# Minibinder variants against COMM domain-containing protein 6

The target was COMM domain-containing protein 6 from Parabasalia.

Target sequence: MLSQQEIKDNMVRFESISTEEAAQLAGVVLDHIQLKSNLSQMLAGLEFSDTSTKQILADTILSFINRLLQSRTATSDCSPLLKQAGLNDEYSEVISKVISNRLDTVVKDLAEKSSGDKLQDLEWRFGLTAASSTGAGTPFIQMRLQFENIQPVSIEMGMTEFYEFAADIKRIQAQMSNTLNI

Starting binder: MTRKEALDLLADRIAERFGINPKSVSDASLDRMFKLIKKMGDMTVEEIEARLKKNPKDKDGLYPINFEGDN

Computed backbone of the complex, before any changes:
């Protein structure tokens, strides 16, 4: 996911495509989120006059939408947020309209696809990969998700990845009142 | 941010990271996850390993993560 500064740096690049092309790009990004399909493959189906920036612009829109979803921001207000991120008024209005028309439906569809898959339990494991000639394996964290109606899913992450995730979680907690328990 | 807002944001981070529906995760599971991640995030890998190797491996050959002395 692109940083806030990377999003801002990329917003000027929207001038290389038309507003119609920007609307199409936003639609493809939303389809990617909804269908969990390969973004690069879906982008290959778009015929833009300038193909050199297509991936970068798509990644920028994707990162912006992911930030909206993380913040729980009302989608009717995202035009000012796009302008704040560096996008001019014309592109901001066009992209904002695509997002506001589609995003609630995309979120609902994702929720309905998982409606029978309520998480019943979450278990964490610590493990070491196979030892090498140096005598020590590589540590990792496994999260095991137990759902109501499907087989358990195990997800593994290295310790570096775990600490990055933990830092994000601590940042969320730091934004809460010190008088509240999590 | 409120506790509810923080739990919603955590659910979204889990959904994004692991590709699951954020509404499928209960508030109780999220609270437990917050506490576990905070405690482990403050520990070195060596501290985690030393703490968890005191317990036997489970049937999958992994060390279950629980902090029985949680306060």

All structures and outcomes here were computed predictions, untested by experiment.

## p.Arg3Leu + p.Glu16Asp

Introduced into the starting binder, p.Arg3Leu + p.Glu16Asp left the predicted affinity about the same. In the binder's first helix, Arg3 had rested against target Met176 and Glu16 had grazed target Gln70. Neither replacement held a lasting contact, which suggested that the original side chains contributed little. The starting design was retained.

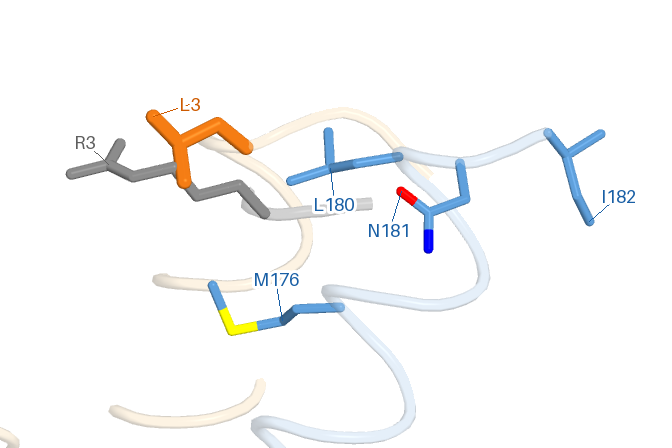
The p.Arg3Leu site, with the old side chain gray, the new one orange, and target Met176, Leu180, Asn181 and Ile182 blue. Each close-up shows one of several predicted models, with close polar atoms joined by dashes; some don't hold up in repeat predictions, and the text doesn't count them.

## p.Leu36Gln

The modelled interface after p.Leu36Gln was plausibly more stable, making this the best design so far. Leu36, in the binder's second helix, had leaned on target Trp124. Glutamine kept that contact, hydrogen-bonded to the tryptophan and reached target Leu122. It probably suited the site because its methylene groups could pack while its amide supplied a polar partner.

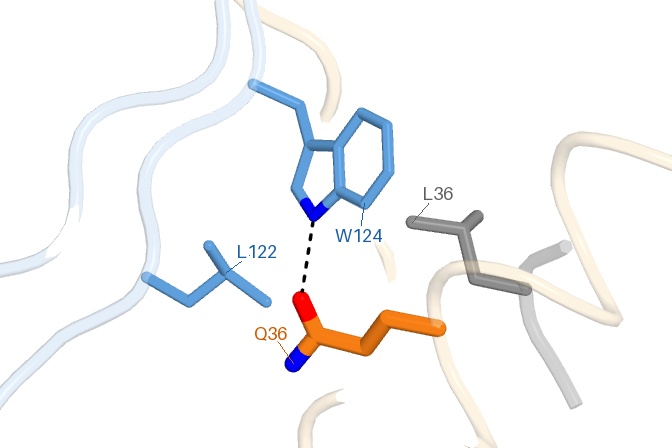
The p.Leu36Gln mutation beside target Leu122 and Trp124.

## p.Leu62Lys

Variant p.Leu62Lys showed a predicted loss of affinity and was dropped. Leu62, in a binder loop, had lain against target Arg125 and Phe140. Lysine kept the latter contact and formed a salt bridge with target Glu156, but binder Ile65 lost its backbone hydrogen bond with target Trp124. The new charge pair apparently could not repay the disturbed packing and backbone pairing.

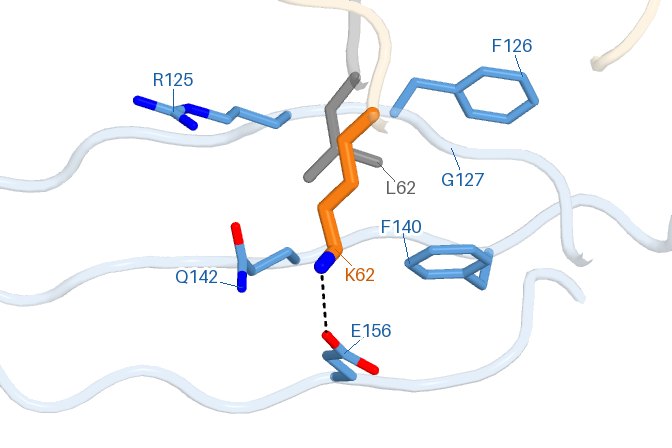
The p.Leu62Lys mutation among target Arg125, Phe140, Gln142 and Glu156.

## p.Ser29Met

The p.Ser29Met mutation was likely an improvement and was carried forward. Ser29, in the binder's second helix, had touched target Leu119 and hydrogen-bonded to its backbone. Methionine gave up that bond but extended across target Leu119, Asp121 and Leu122. Broader coverage by a flexible, nonpolar side chain seemed to be worth more here than the hydrogen bond.

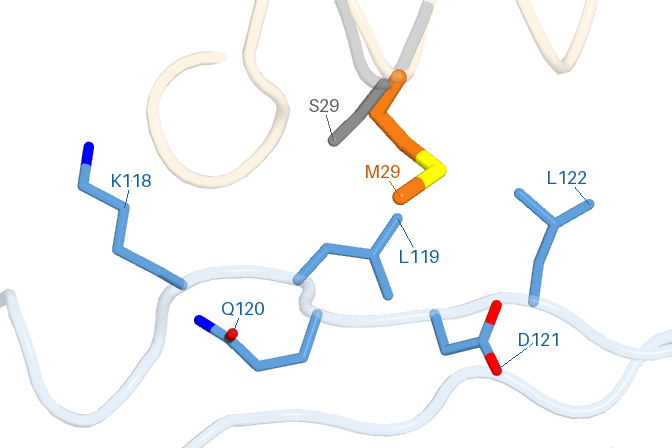
The p.Ser29Met mutation with the target stretch from Lys118 to Leu122.

## p.Leu9Ser + p.Gly41Pro

After p.Leu9Ser + p.Gly41Pro, the predicted affinity was far lower, and the pair was discarded. Binder Leu9 had contacted target Ile172, while the backbone of binder Gly41 had hydrogen-bonded to target Lys170. The candidate could not be placed reliably on the target, so its contacts were unknown. Serine may have removed useful hydrophobic surface from the first helix, and proline may have distorted the end of the second, but their effects were not separated.

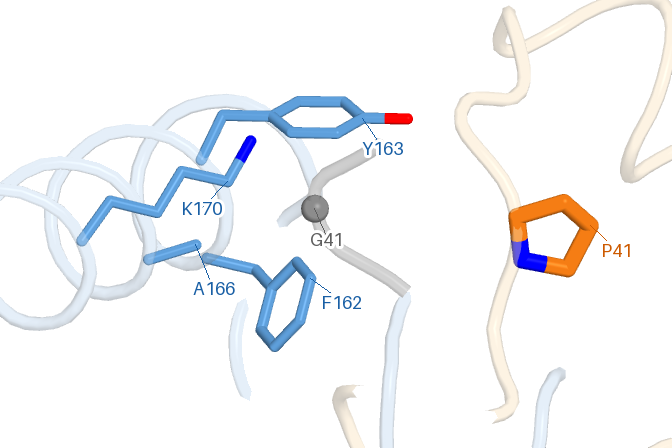
The p.Gly41Pro mutation near target Phe162, Tyr163, Ala166 and Lys170, with the variant laid onto the earlier design's pose.

## p.Leu52Met

Placed in the binder, p.Leu52Met roughly conserved the predicted affinity and was not adopted. Both leucine and methionine at this third-helix position met target Phe126, consistent with an even exchange between nonpolar side chains of similar size.

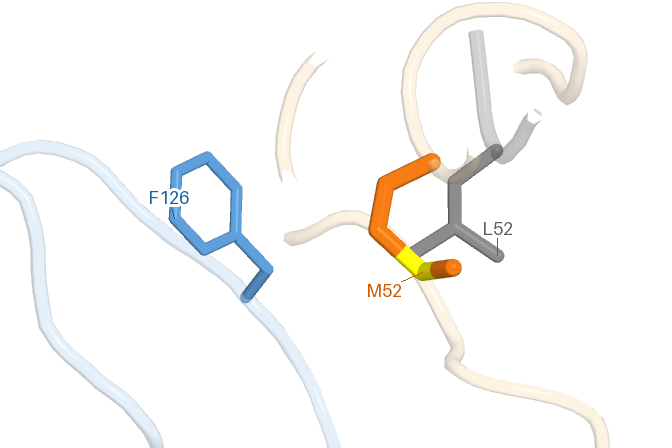
The p.Leu52Met mutation next to target Phe126.

## p.Glu16Asp + p.Val45Pro

With p.Glu16Asp + p.Val45Pro, the modelled interface was plausibly as stable as before, and neither mutation was kept. Binder position 16 had no persistent partner in either form. At the start of the binder's third helix, proline preserved valine's packing against target Pro139, Met159 and Tyr163. The backbone hydrogen bond to that tyrosine disappeared, as expected for a residue without an amide hydrogen. Proline often fits the first turn of a helix, which may explain the tolerance.

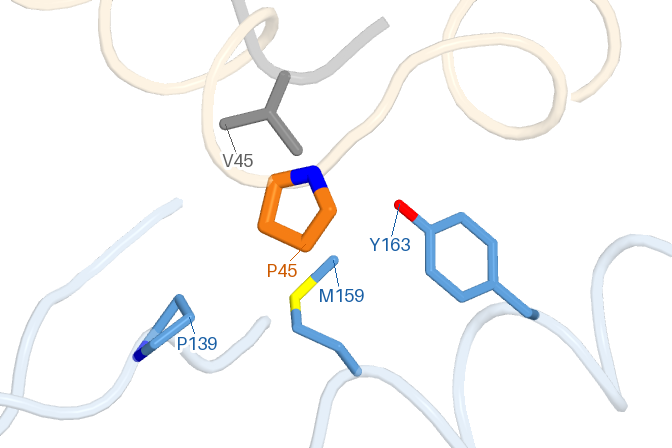
The p.Val45Pro mutation facing target Pro139, Met159 and Tyr163.

## p.Ile20Val + p.Tyr63Phe

Variant p.Ile20Val + p.Tyr63Phe was about level with the best design so far in predicted affinity and was set aside. Both positions lay in binder loops. Residue 20 moved from target Leu145 to target Phe147, trading one hydrophobic partner for another. Residue 63 kept its packing and backbone hydrogen bond with target Phe126, so the tyrosine hydroxyl appeared dispensable.

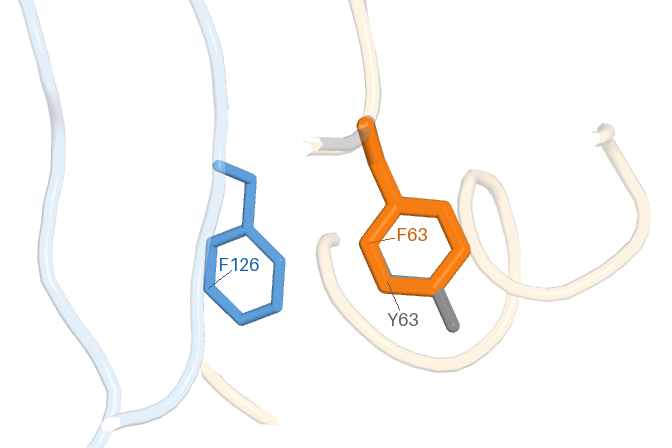
The p.Tyr63Phe mutation at target Phe126, with the old binder laid onto the new pose.

## p.Met33Val + p.Val45Ala

The pair p.Met33Val + p.Val45Ala was likely a setback and went no further. Met33, in the binder's second helix, had sat against target Leu122, which valine scarcely reached. Binder Ala45 still touched target Met159 and kept the backbone hydrogen bond to target Tyr163, but lost packing against that tyrosine and target Pro139. Either shortened side chain, or both, could have left the interface underfilled.

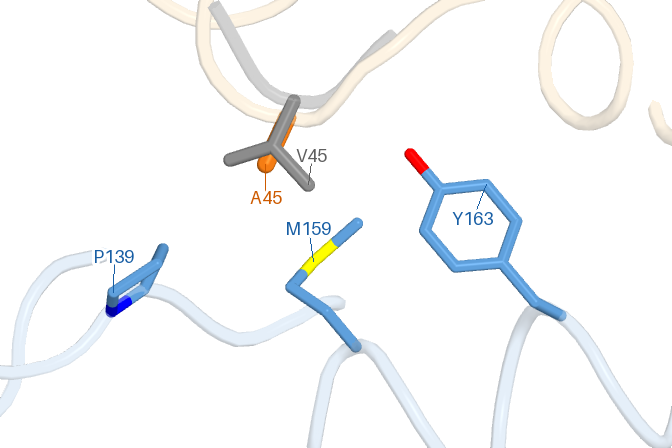
The p.Val45Ala mutation with target Pro139, Met159 and Tyr163, the old binder superposed on the new pose.

## p.Ile14Ala

After p.Ile14Ala, the computed affinity was about the same, so isoleucine stayed. This residue in the binder's first helix had touched target Phe165, whereas alanine made no consistent contact. Binder Ile20 also parted from target Leu145. The contacts did not explain why these losses were tolerated.

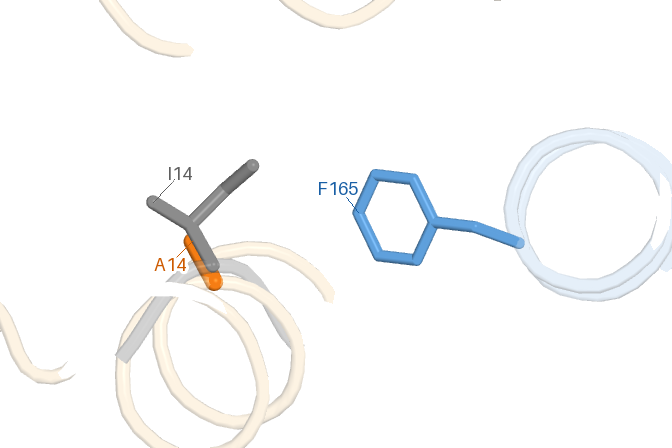
The p.Ile14Ala mutation near target Phe165.

## p.Gly41Tyr

Introducing p.Gly41Tyr compromised the predicted affinity, and glycine was retained. The tyrosine spread over target Tyr163, Ala166, Ala167 and Lys170, but the backbone hydrogen bond to that lysine vanished. Binder Val45 also lost both its packing and its hydrogen bond with target Tyr163. A bulky ring near the end of the second helix probably disrupted the neighbouring fit, despite making contacts of its own.

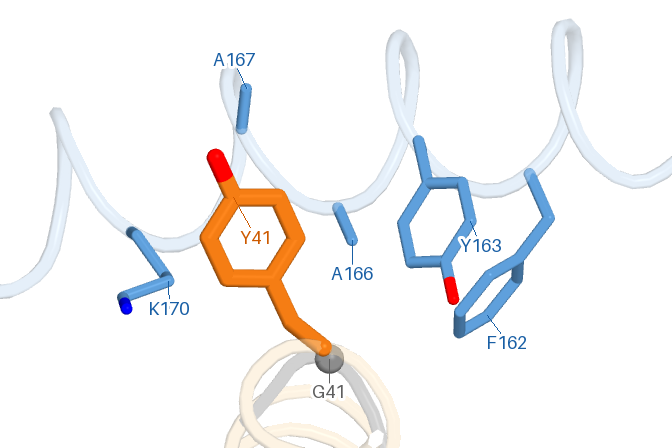
The p.Gly41Tyr mutation against target Phe162, Tyr163, Ala166, Ala167 and Lys170.

## p.Leu52Ala

The modelled interface after p.Leu52Ala was plausibly more stable, and this candidate became the best design so far. Alanine touched target Phe126 as leucine had, while binder Ile48 lost contact with that ring. No added contact accounted for the gain. Alanine's small size or strong helix preference might have helped the third helix settle, which would fit the lack of benefit from methionine.

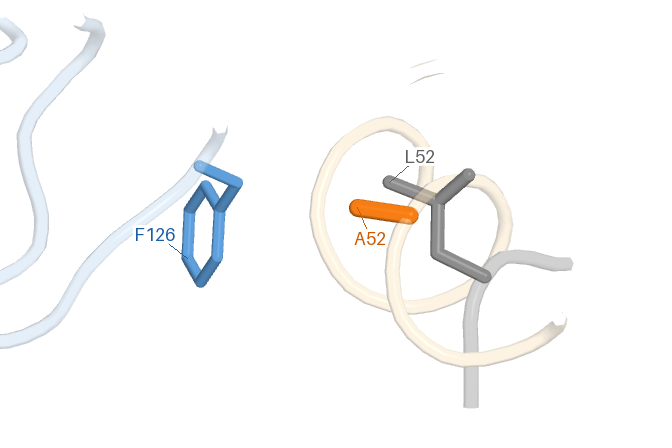
The p.Leu52Ala mutation beside target Phe126.

## p.Glu16Asp + p.Lys38Leu

Variant p.Glu16Asp + p.Lys38Leu brought a predicted gain in affinity, and both mutations were carried forward. Binder position 16 again lacked a regular partner. Lys38, in the binder's second helix, had touched and hydrogen-bonded to target Gln173. Leucine lost the bond but nestled against target Ile169, Lys170 and Gln173. Wider nonpolar packing along this target helix was a reasonable explanation, although neither mutation was tried alone.

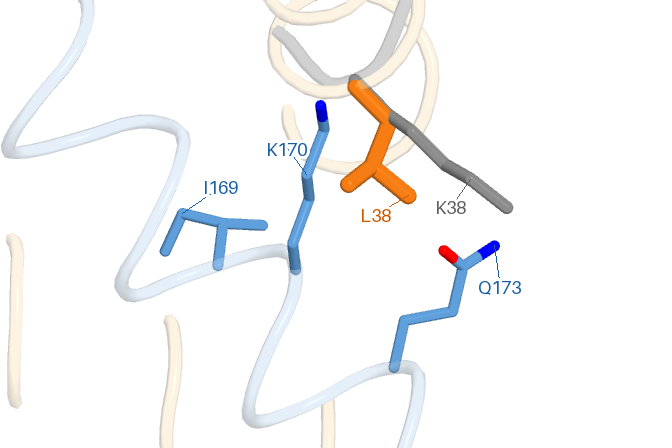
The p.Lys38Leu mutation with target Ile169, Lys170 and Gln173.

## p.Ile37Thr

The p.Ile37Thr mutation was likely a wash and was not kept. Ile37, in the binder's second helix, had contacted target Trp124, Phe165, Ala166 and Ile169. Threonine exchanged the tryptophan for target Phe162 and held the rest. Its similar branched shape may have preserved enough packing to offset its polarity.

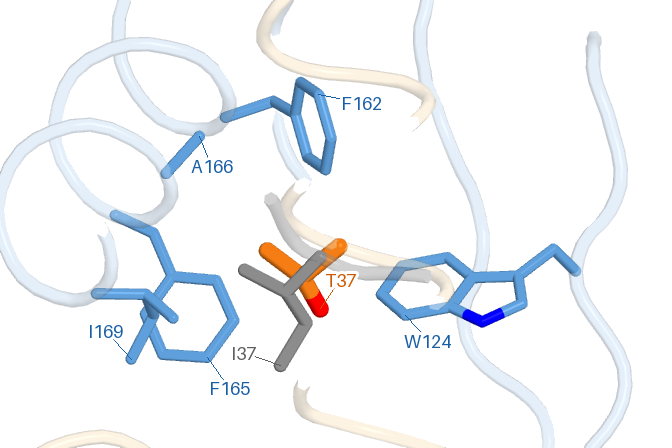
The p.Ile37Thr mutation amid target Trp124, Phe162, Phe165, Ala166 and Ile169.

## p.Val45Met + p.Glu49Ile

After p.Val45Met + p.Glu49Ile, the expected affinity was essentially unchanged, and the best design so far stood. Binder Met45 still met target Pro139 and Met159 and kept the backbone bond to target Tyr163, though it no longer lay against that residue. Further along the third helix, isoleucine touched target Phe126 just as glutamate had. Neither nonpolar replacement found a new partner, perhaps explaining the tie.

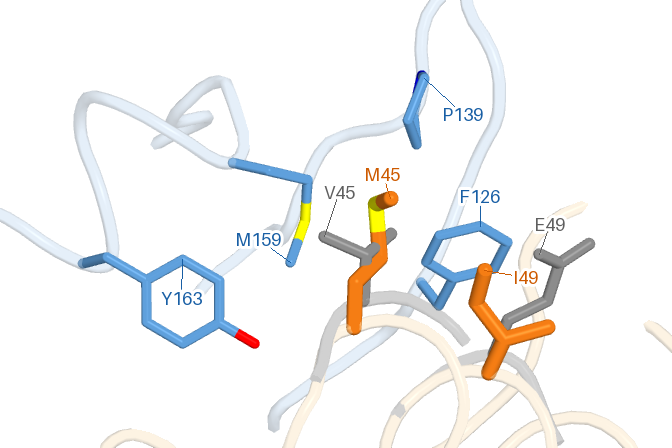
The p.Val45Met + p.Glu49Ile mutations with target Phe126, Pro139, Met159 and Tyr163.

## p.Ala52Ile + p.Ile65Trp

Introduced together, p.Ala52Ile + p.Ile65Trp reduced the predicted affinity and were rejected. Binder Ile52 reached beyond target Phe126 to Gly127 and Leu128. In the binder's terminal loop, Ile65 had lain along target Trp124, Arg125 and Phe126. Tryptophan covered target Glu123 to Arg125 and Gln142 to Arg144, but lost the Phe126 contact and the backbone hydrogen bond with Trp124. Binder Phe18 also left target Met157 and Phe165. Extra bulk at either mutated site may have shifted the binder out of its fit.

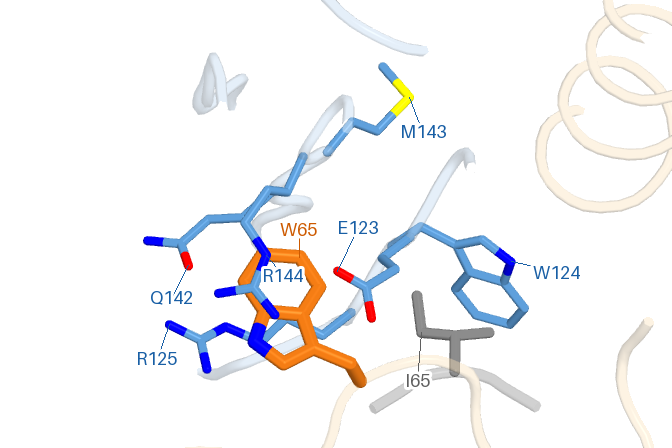
The p.Ile65Trp mutation with target Glu123 to Arg125 and Gln142 to Arg144, the old binder overlaid on the new pose.

## p.Arg17Asn

The modelled interface with p.Arg17Asn was plausibly as stable as before, and arginine was retained. Arg17, in the binder's first helix, had formed a salt bridge with target Glu161 and leaned on target Phe165. The shorter, neutral asparagine only brushed the ring. The salt bridge apparently added little, as is common where water competes for the charges.

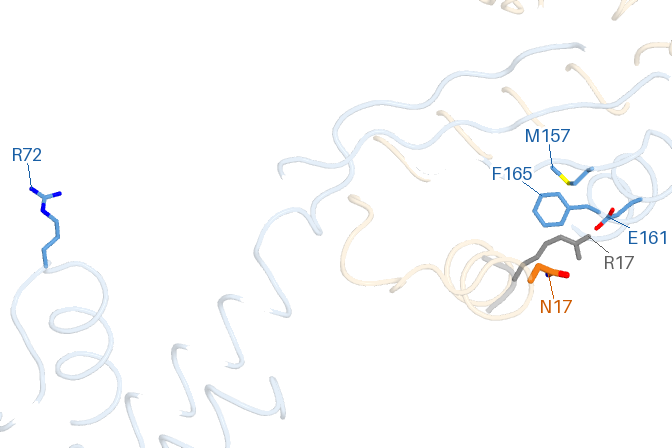
The p.Arg17Asn mutation with target Arg72, Met157, Glu161 and Phe165.

## p.Asp58Thr + p.Asp60Gly

Variant p.Asp58Thr + p.Asp60Gly gave approximate parity in predicted affinity and was not adopted. In the binder's terminal loop, both aspartates had formed salt bridges with target Arg125, and Asp60 had also paired with target Arg144. Threonine rested against target Arg125, while glycine held no lasting contact. These charge pairs therefore seemed unnecessary, although the new packing may have compensated.

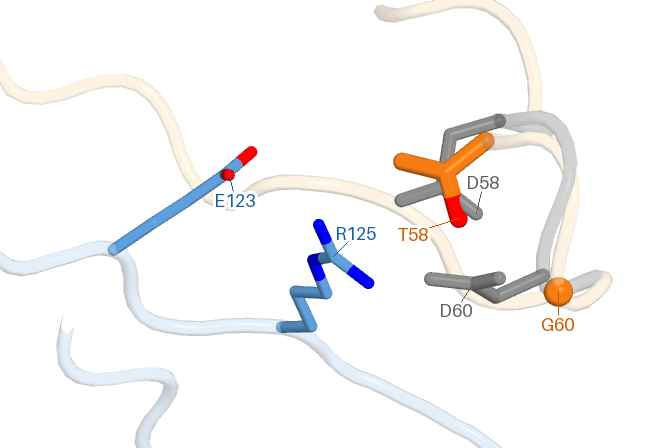
The p.Asp58Thr + p.Asp60Gly mutations near target Glu123 and Arg125, with the old binder laid onto the new pose.

## The resulting design

The best design overall carried p.Glu16Asp + p.Ser29Met + p.Leu36Gln + p.Lys38Leu + p.Leu52Ala. It was predicted to be far better than the starting binder, and its interface was modelled with confidence.

Final binder: MTRKEALDLLADRIADRFGINPKSVSDAMLDRMFKQILKMGDMTVEEIEARAKKNPKDKDGLYPINFEGDN

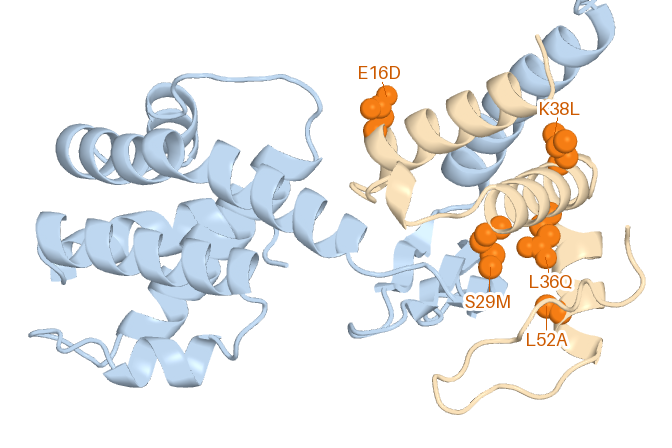
The whole final complex, with the target pale blue, the binder pale orange and the side chains that differ from the start as orange spheres.

## What the predictions favored

The predictions favored a largely nonpolar second helix on the binder, with Met29 and Met33 covering target Leu119 and Leu122, and Phe34, Ile37 and Leu38 gathered around target Ile169. Polarity suited binder position 36, where glutamine could both touch and hydrogen-bond to target Trp124, and threonine was tolerated at 37. Binder Phe18 also covered a hydrophobic patch around target Met157, though it was never varied.

In the binder's third helix, alanine was preferred at 52, and valine, proline and methionine all appeared acceptable at 45, facing target Pro139 and Met159. The favored terminal loop had leucine at 62 and an aromatic residue at 63, with the backbones of residue 63 and Ile65 paired to target Phe126 and Trp124. Salt bridges from binder positions 17, 58 and 60 appeared optional.

The predictions argued against lysine at binder position 62 and a bulky replacement for Gly41. Judged only as pairs, serine at 9 with proline at 41, shorter side chains at 33 and 45, and larger ones at 52 and 65 were also best avoided. Added contact tended to help where it left the backbone hydrogen bonds to target Trp124 and Tyr163 intact.